# Shaping a minibinder for a Klebsiella pilin chaperone

The target is a putative pilin chaperone from Klebsiella, possibly a single domain of it. Its binding site consists mostly of strands and loops, faced by two helices of a 70-residue minibinder.

Target sequence: MAAEKIAAEKALSWALAPTGNGLRVSNASARYITIDSITLNGQKHAAGMVAPFSSLEIAPKGVALRTLPAKFSFTTINDYGAVVNHNYPQ

Starting binder: DAELRRDLIGHYVGVLRRIARSPAPVRKNRRDLRRWRREFAAAFRALGPEASRALERLYDEYLRRVAARA

All structures here are computed, and every effect on binding comes from a calculated interface score rather than a measurement. Each step mutates the baseline, meaning the best design so far.

## The surface around target Tyr32, Thr34 and Met49

Q: Binder Arg35 forms a salt bridge with target Asp36, and binder Phe40 rests on target Thr34 and Met49. What do R35K and F40Q do together?

A: They are predicted to diminish binding sharply. No reliable bound arrangement emerges, and the pair alone cannot show which mutation is responsible.

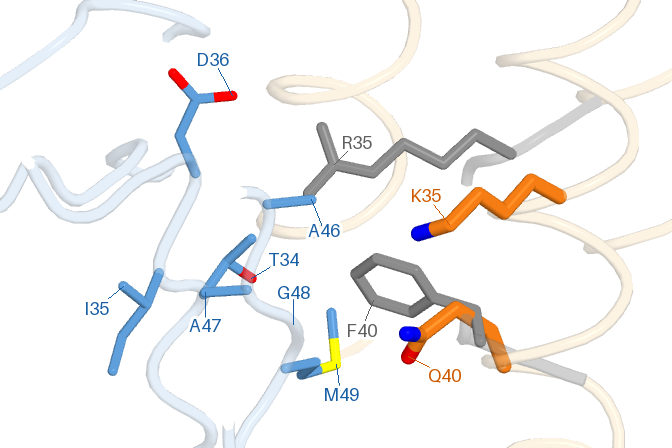
R35K and F40Q near target Thr34, Asp36 and Met49, with old side chains gray, new ones orange and target residues blue. Dashes in these pictures mark polar contacts in a single prediction; some don't hold up in repeat predictions, and the text doesn't count them.

Q: What if F40W enlarges the ring lying against target Thr34 and Met49?

A: The variant is inferior by the score. Its placement is uncertain, but tryptophan may be too bulky here.

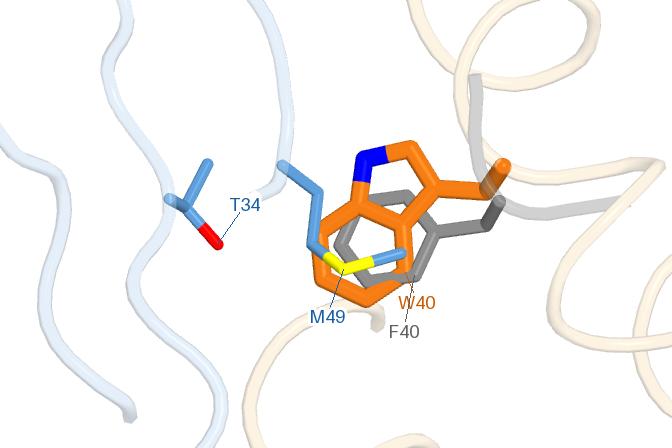
F40W beside target Thr34 and Met49.

Q: Binder Ala43 only grazes target Tyr32 and Met49. How does A43I fare?

A: It is far inferior by the score, with no dependable pose. Alanine's light contact may reflect a gap too narrow for a branched side chain.

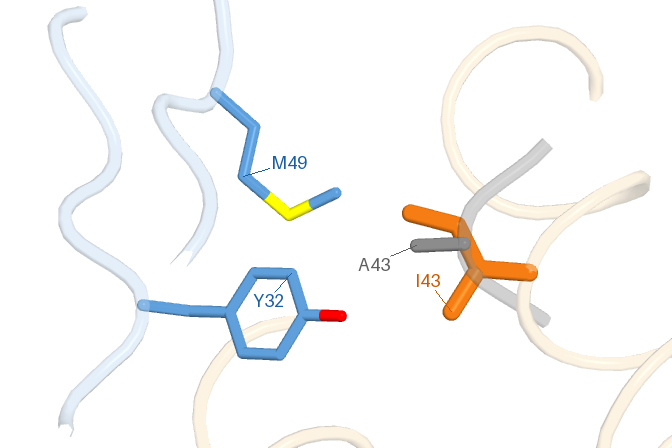
A43I beside target Tyr32 and Met49.

Q: Binder Leu8 leans on target Tyr32, while binder Gly14 skims the target loop around Asp79. What follows from L8V plus G14H?

A: Predicted binding diminishes greatly, and the new contacts are unresolved. Valine shortens the reach toward Tyr32 and histidine could crowd the loop, so either might contribute.

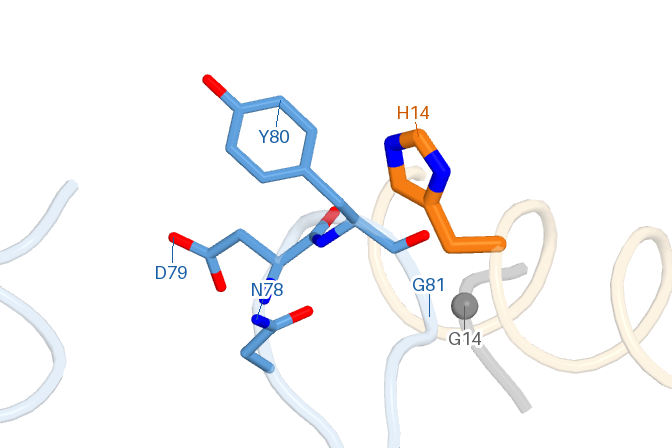
G14H beside target Asn78, Asp79, Tyr80 and Gly81.

Q: Binder His11 hydrogen-bonds to target Thr34 and the Tyr32 backbone, and binder Trp36 covers target Thr34, Asp36 and Gly48. What about H11Y with W36H?

A: This pair is inferior by the score and cannot be placed confidently. Crowding at position 11 or lost ring surface at 36 could explain it.

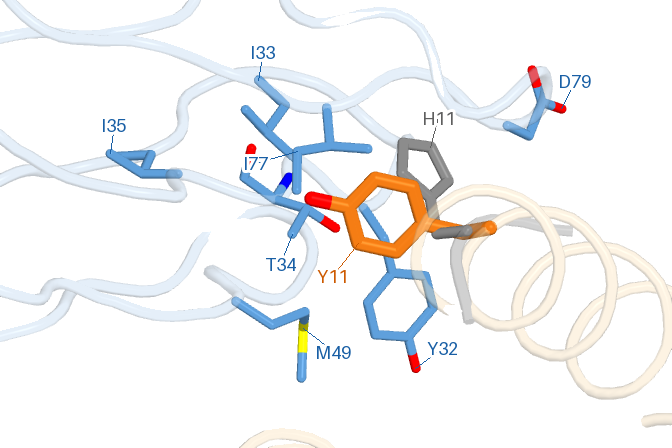
H11Y overlaid on the baseline pose, near target Tyr32, Thr34 and Asp79.

Q: Binder Asp32 has no stable contact with the target. Does lengthening it through D32E matter?

A: The score is essentially unchanged, so the baseline stays. Glu32 brings its negative charge near target Asp36, a pairing that offers no obvious attraction.

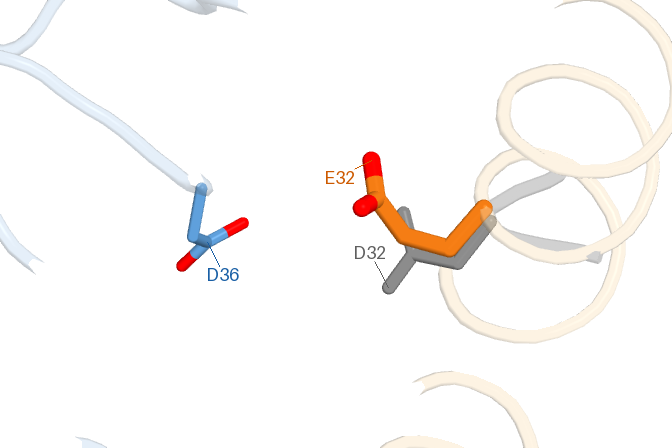
D32E beside target Asp36.

Q: What happens when L8F replaces the leucine touching target Tyr32 with an aromatic ring?

A: The mutation is predicted to diminish binding. Aromatic rings can stack, but no trustworthy pose shows that here, and phenylalanine may simply be the wrong shape.

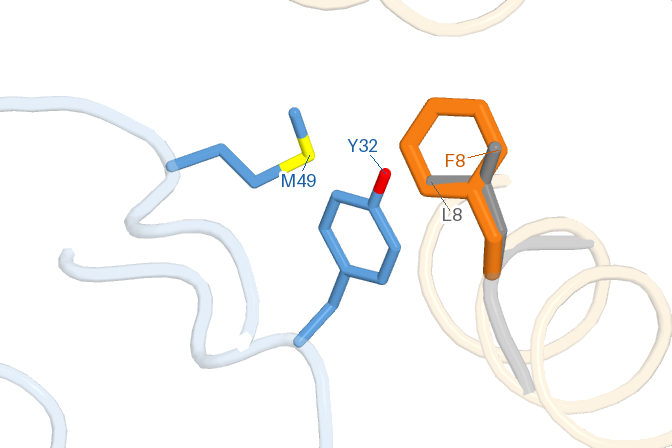
L8F beside target Tyr32 and Met49.

Q: Binder Gly10 brushes target Asp79, and binder Phe40 meets target Thr34 and Met49. How do G10P and F40L fare together?

A: The result is inferior by the score, and its geometry is uncertain. Proline could disrupt the first helix, while leucine gives up the flat ring, and these effects cannot be separated.

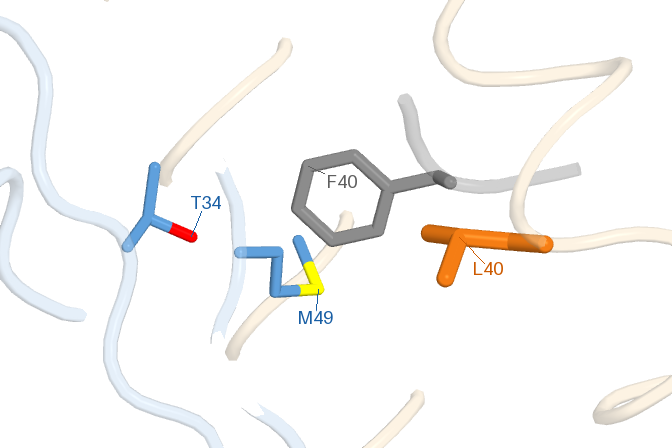
F40L beside target Thr34 and Met49.

Q: What does F40Q alone do at that contact with target Thr34 and Met49?

A: It is predicted to diminish binding greatly, even without R35K. No firm pose results, but a polar amide is probably a poor substitute for a nonpolar ring beside methionine.

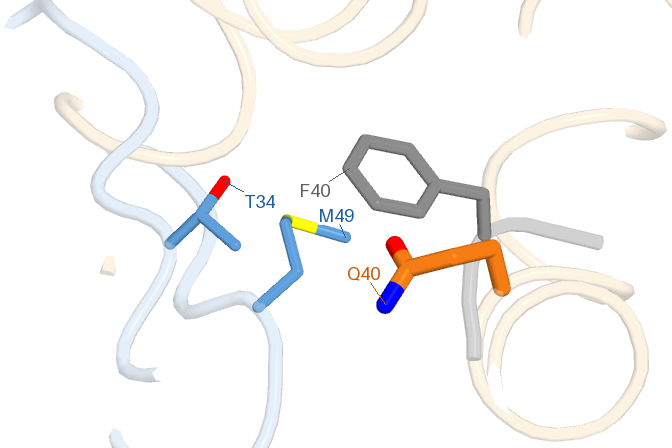
F40Q overlaid on the baseline pose, near target Thr34 and Met49.

Q: Binder Leu8 contacts target Tyr32, and binder Arg35 pairs with target Asp36. What comes of L8E with R35W?

A: By the score, this variant is far inferior. Its contacts are unknown, though placing a charge in a nonpolar contact and removing a salt bridge are both plausible costs.

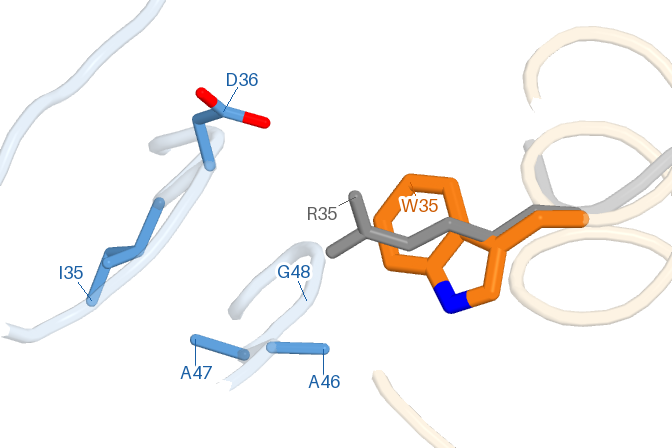
R35W overlaid on the baseline pose, near target Asp36, Ala47 and Gly48.

Q: How does A43L fare where alanine lightly touches target Tyr32 and Met49?

A: It is far inferior by the score and yields no convincing pose. Leucine and isoleucine behave alike here, suggesting that size is the problem.

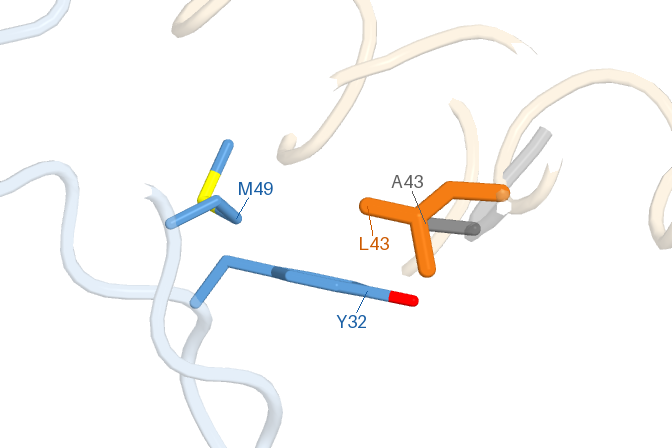
A43L beside target Tyr32 and Met49.

## Along the binder's first helix

Q: Binder Leu4 sits against target Tyr32 and Pro52. What does L4R do?

A: It is predicted to boost binding and joins the baseline. Arg4 keeps the Tyr32 contact but loses Pro52, while binder Asp7 now lies near the like-charged target Asp79. Arginine's long stem can pack while its tip stays hydrated, but these contacts do not clearly explain the gain.

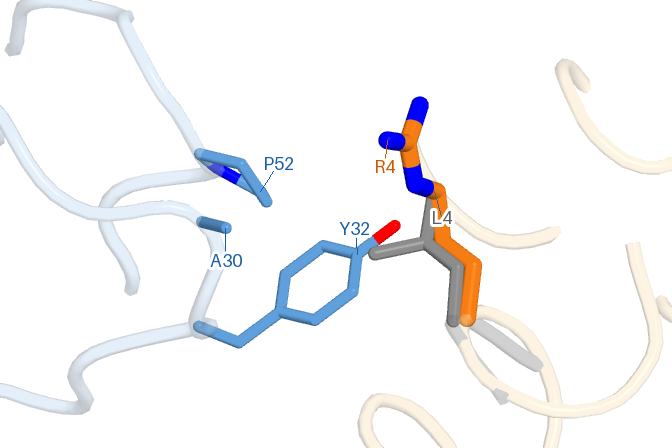
L4R beside target Ala30, Tyr32 and Pro52.

Q: With Arg4 in place, what if L8I swaps the leucine on target Tyr32 for its isomer?

A: Predicted binding diminishes steeply, leaving no reliable pose. Isoleucine is similarly greasy but branches closer to the backbone, so leucine's particular shape probably matters.

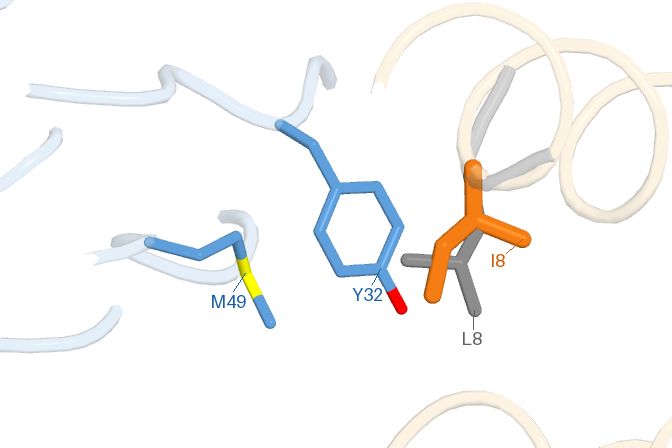
L8I beside target Tyr32 and Met49.

Q: Binder Val13 makes no lasting contact with the target. What is the effect of V13R?

A: The variant is far superior by the score and becomes the baseline. Arg13 has no steady partner on the target either. Elsewhere, binder His11 gains contact with target Ile33, and binder Asp7 loses both its salt bridge to target Arg31 and its closeness to Asp79. The benefit may be indirect, since arginine suits a helix better than valine does.

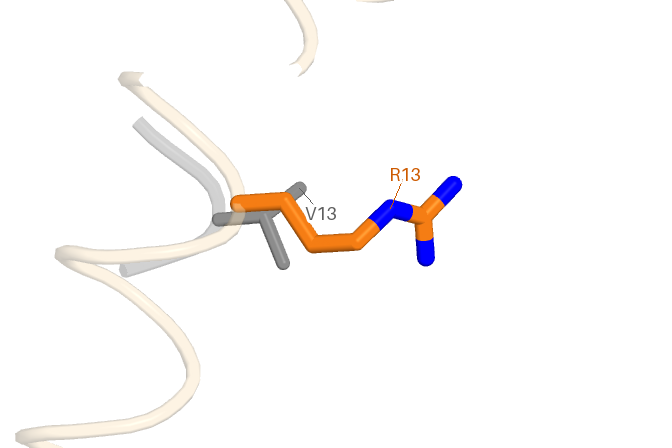
V13R, with no target residue close enough to be drawn.

## Where the helices meet target Thr34, Gly48 and Met49

Q: Binder Glu39 just reaches target Ala47, Gly48 and Met49. How does E39V fare?

A: It is predicted to diminish binding markedly and is dropped. Val39 settles on Gly48, but binder His11 loses its packing against target Ile33 and Thr34 and its hydrogen bond to the Thr34 backbone. Those losses may outweigh the local gain.

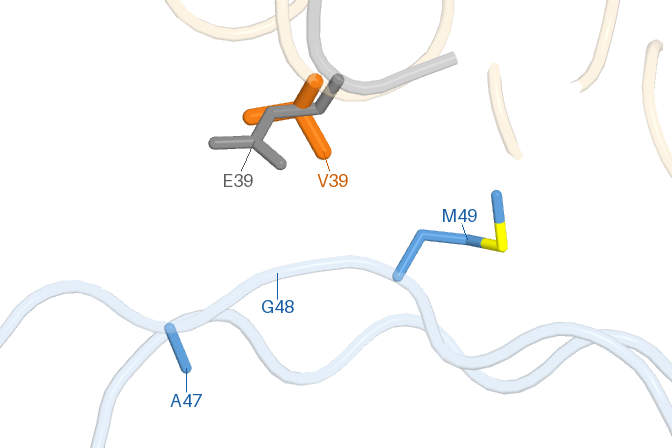
E39V beside target Ala47, Gly48 and Met49.

Q: In this baseline, binder Phe40 rests on target Met49. What if F40Y adds a hydroxyl?

A: The variant is far inferior by the score. Tyr40 keeps the Met49 contact and hydrogen-bonds to target Thr34, while binder His11 loses its own bonds to that residue. The hydroxyl may be competing for an occupied partner.

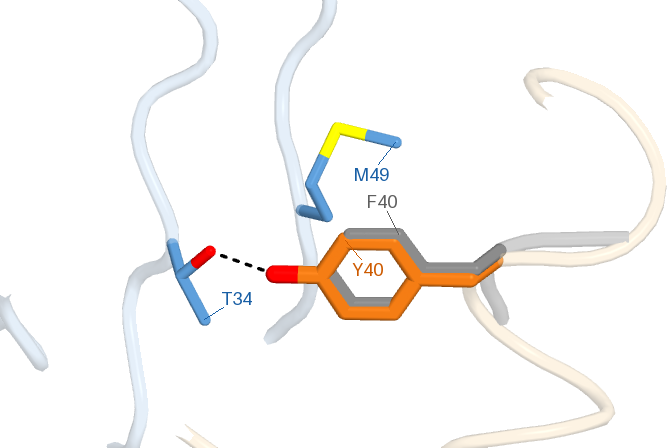
F40Y beside target Thr34 and Met49.

Q: Binder His11 lies against target Tyr32, Ile33 and Thr34 and hydrogen-bonds to Thr34 and Asp79, while binder Glu39 grazes target Ala47 through Met49. What do H11A and E39V do together?

A: The pair is predicted to boost binding, and both mutations are kept. Ala11 makes only glancing contacts, Val39 presses on both Gly48 and Met49, and binder Asp7 regains its salt bridge to target Arg31. Since E39V alone is far inferior, shrinking residue 11 may let the binder settle in a way that suits valine. H11A alone is untested.

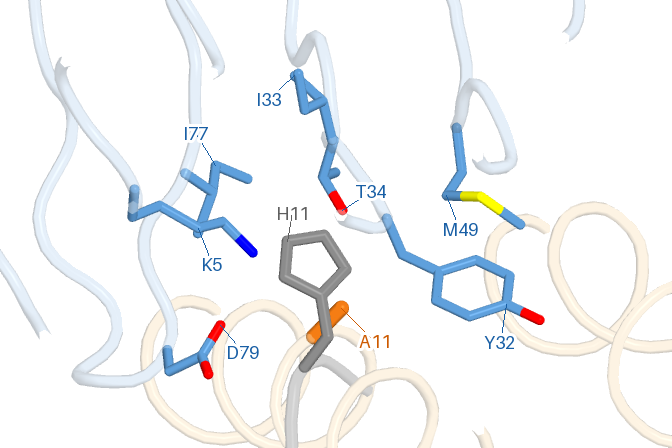
H11A near target Tyr32, Ile33, Thr34 and Asp79.

## The whole interface

The best design carries L4R, H11A, V13R and E39V. It is far superior to the start by the score, with a confidently predicted interface.

Final binder: DAERRRDLIGAYRGVLRRIARSPAPVRKNRRDLRRWRRVFAAAFRALGPEASRALERLYDEYLRRVAARA

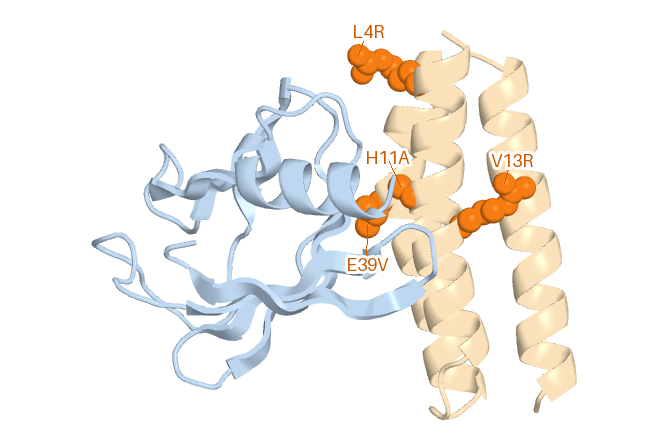
The final complex, with the target pale blue, the binder pale orange and side chains that differ from the start as orange spheres.

The predictions favor surrounding target Tyr32 with binder Arg4, Asp7 and Leu8, with Asp7 also pairing with target Arg31. On the second helix, they favor nonpolar cover: Trp36 over target Thr34, Asp36 and Gly48, Phe40 on target Met49, and Val39 on Gly48 and Met49 when accompanied by a small Ala11. Arginine is also preferred to valine at binder position 13, away from the contacts.

In the final model, binder Arg17 and Arg21 hydrogen-bond to the backbone of target Asp79 and Tyr80, binder Arg18 pairs with target Asp36, and binder Val15 touches target Thr34, although no step tests these positions.

The predictions argue against bulk at binder position 43, reshaping Leu8, and larger or more polar replacements for Phe40. They also favor judging each new contact by what it displaces elsewhere in the interface.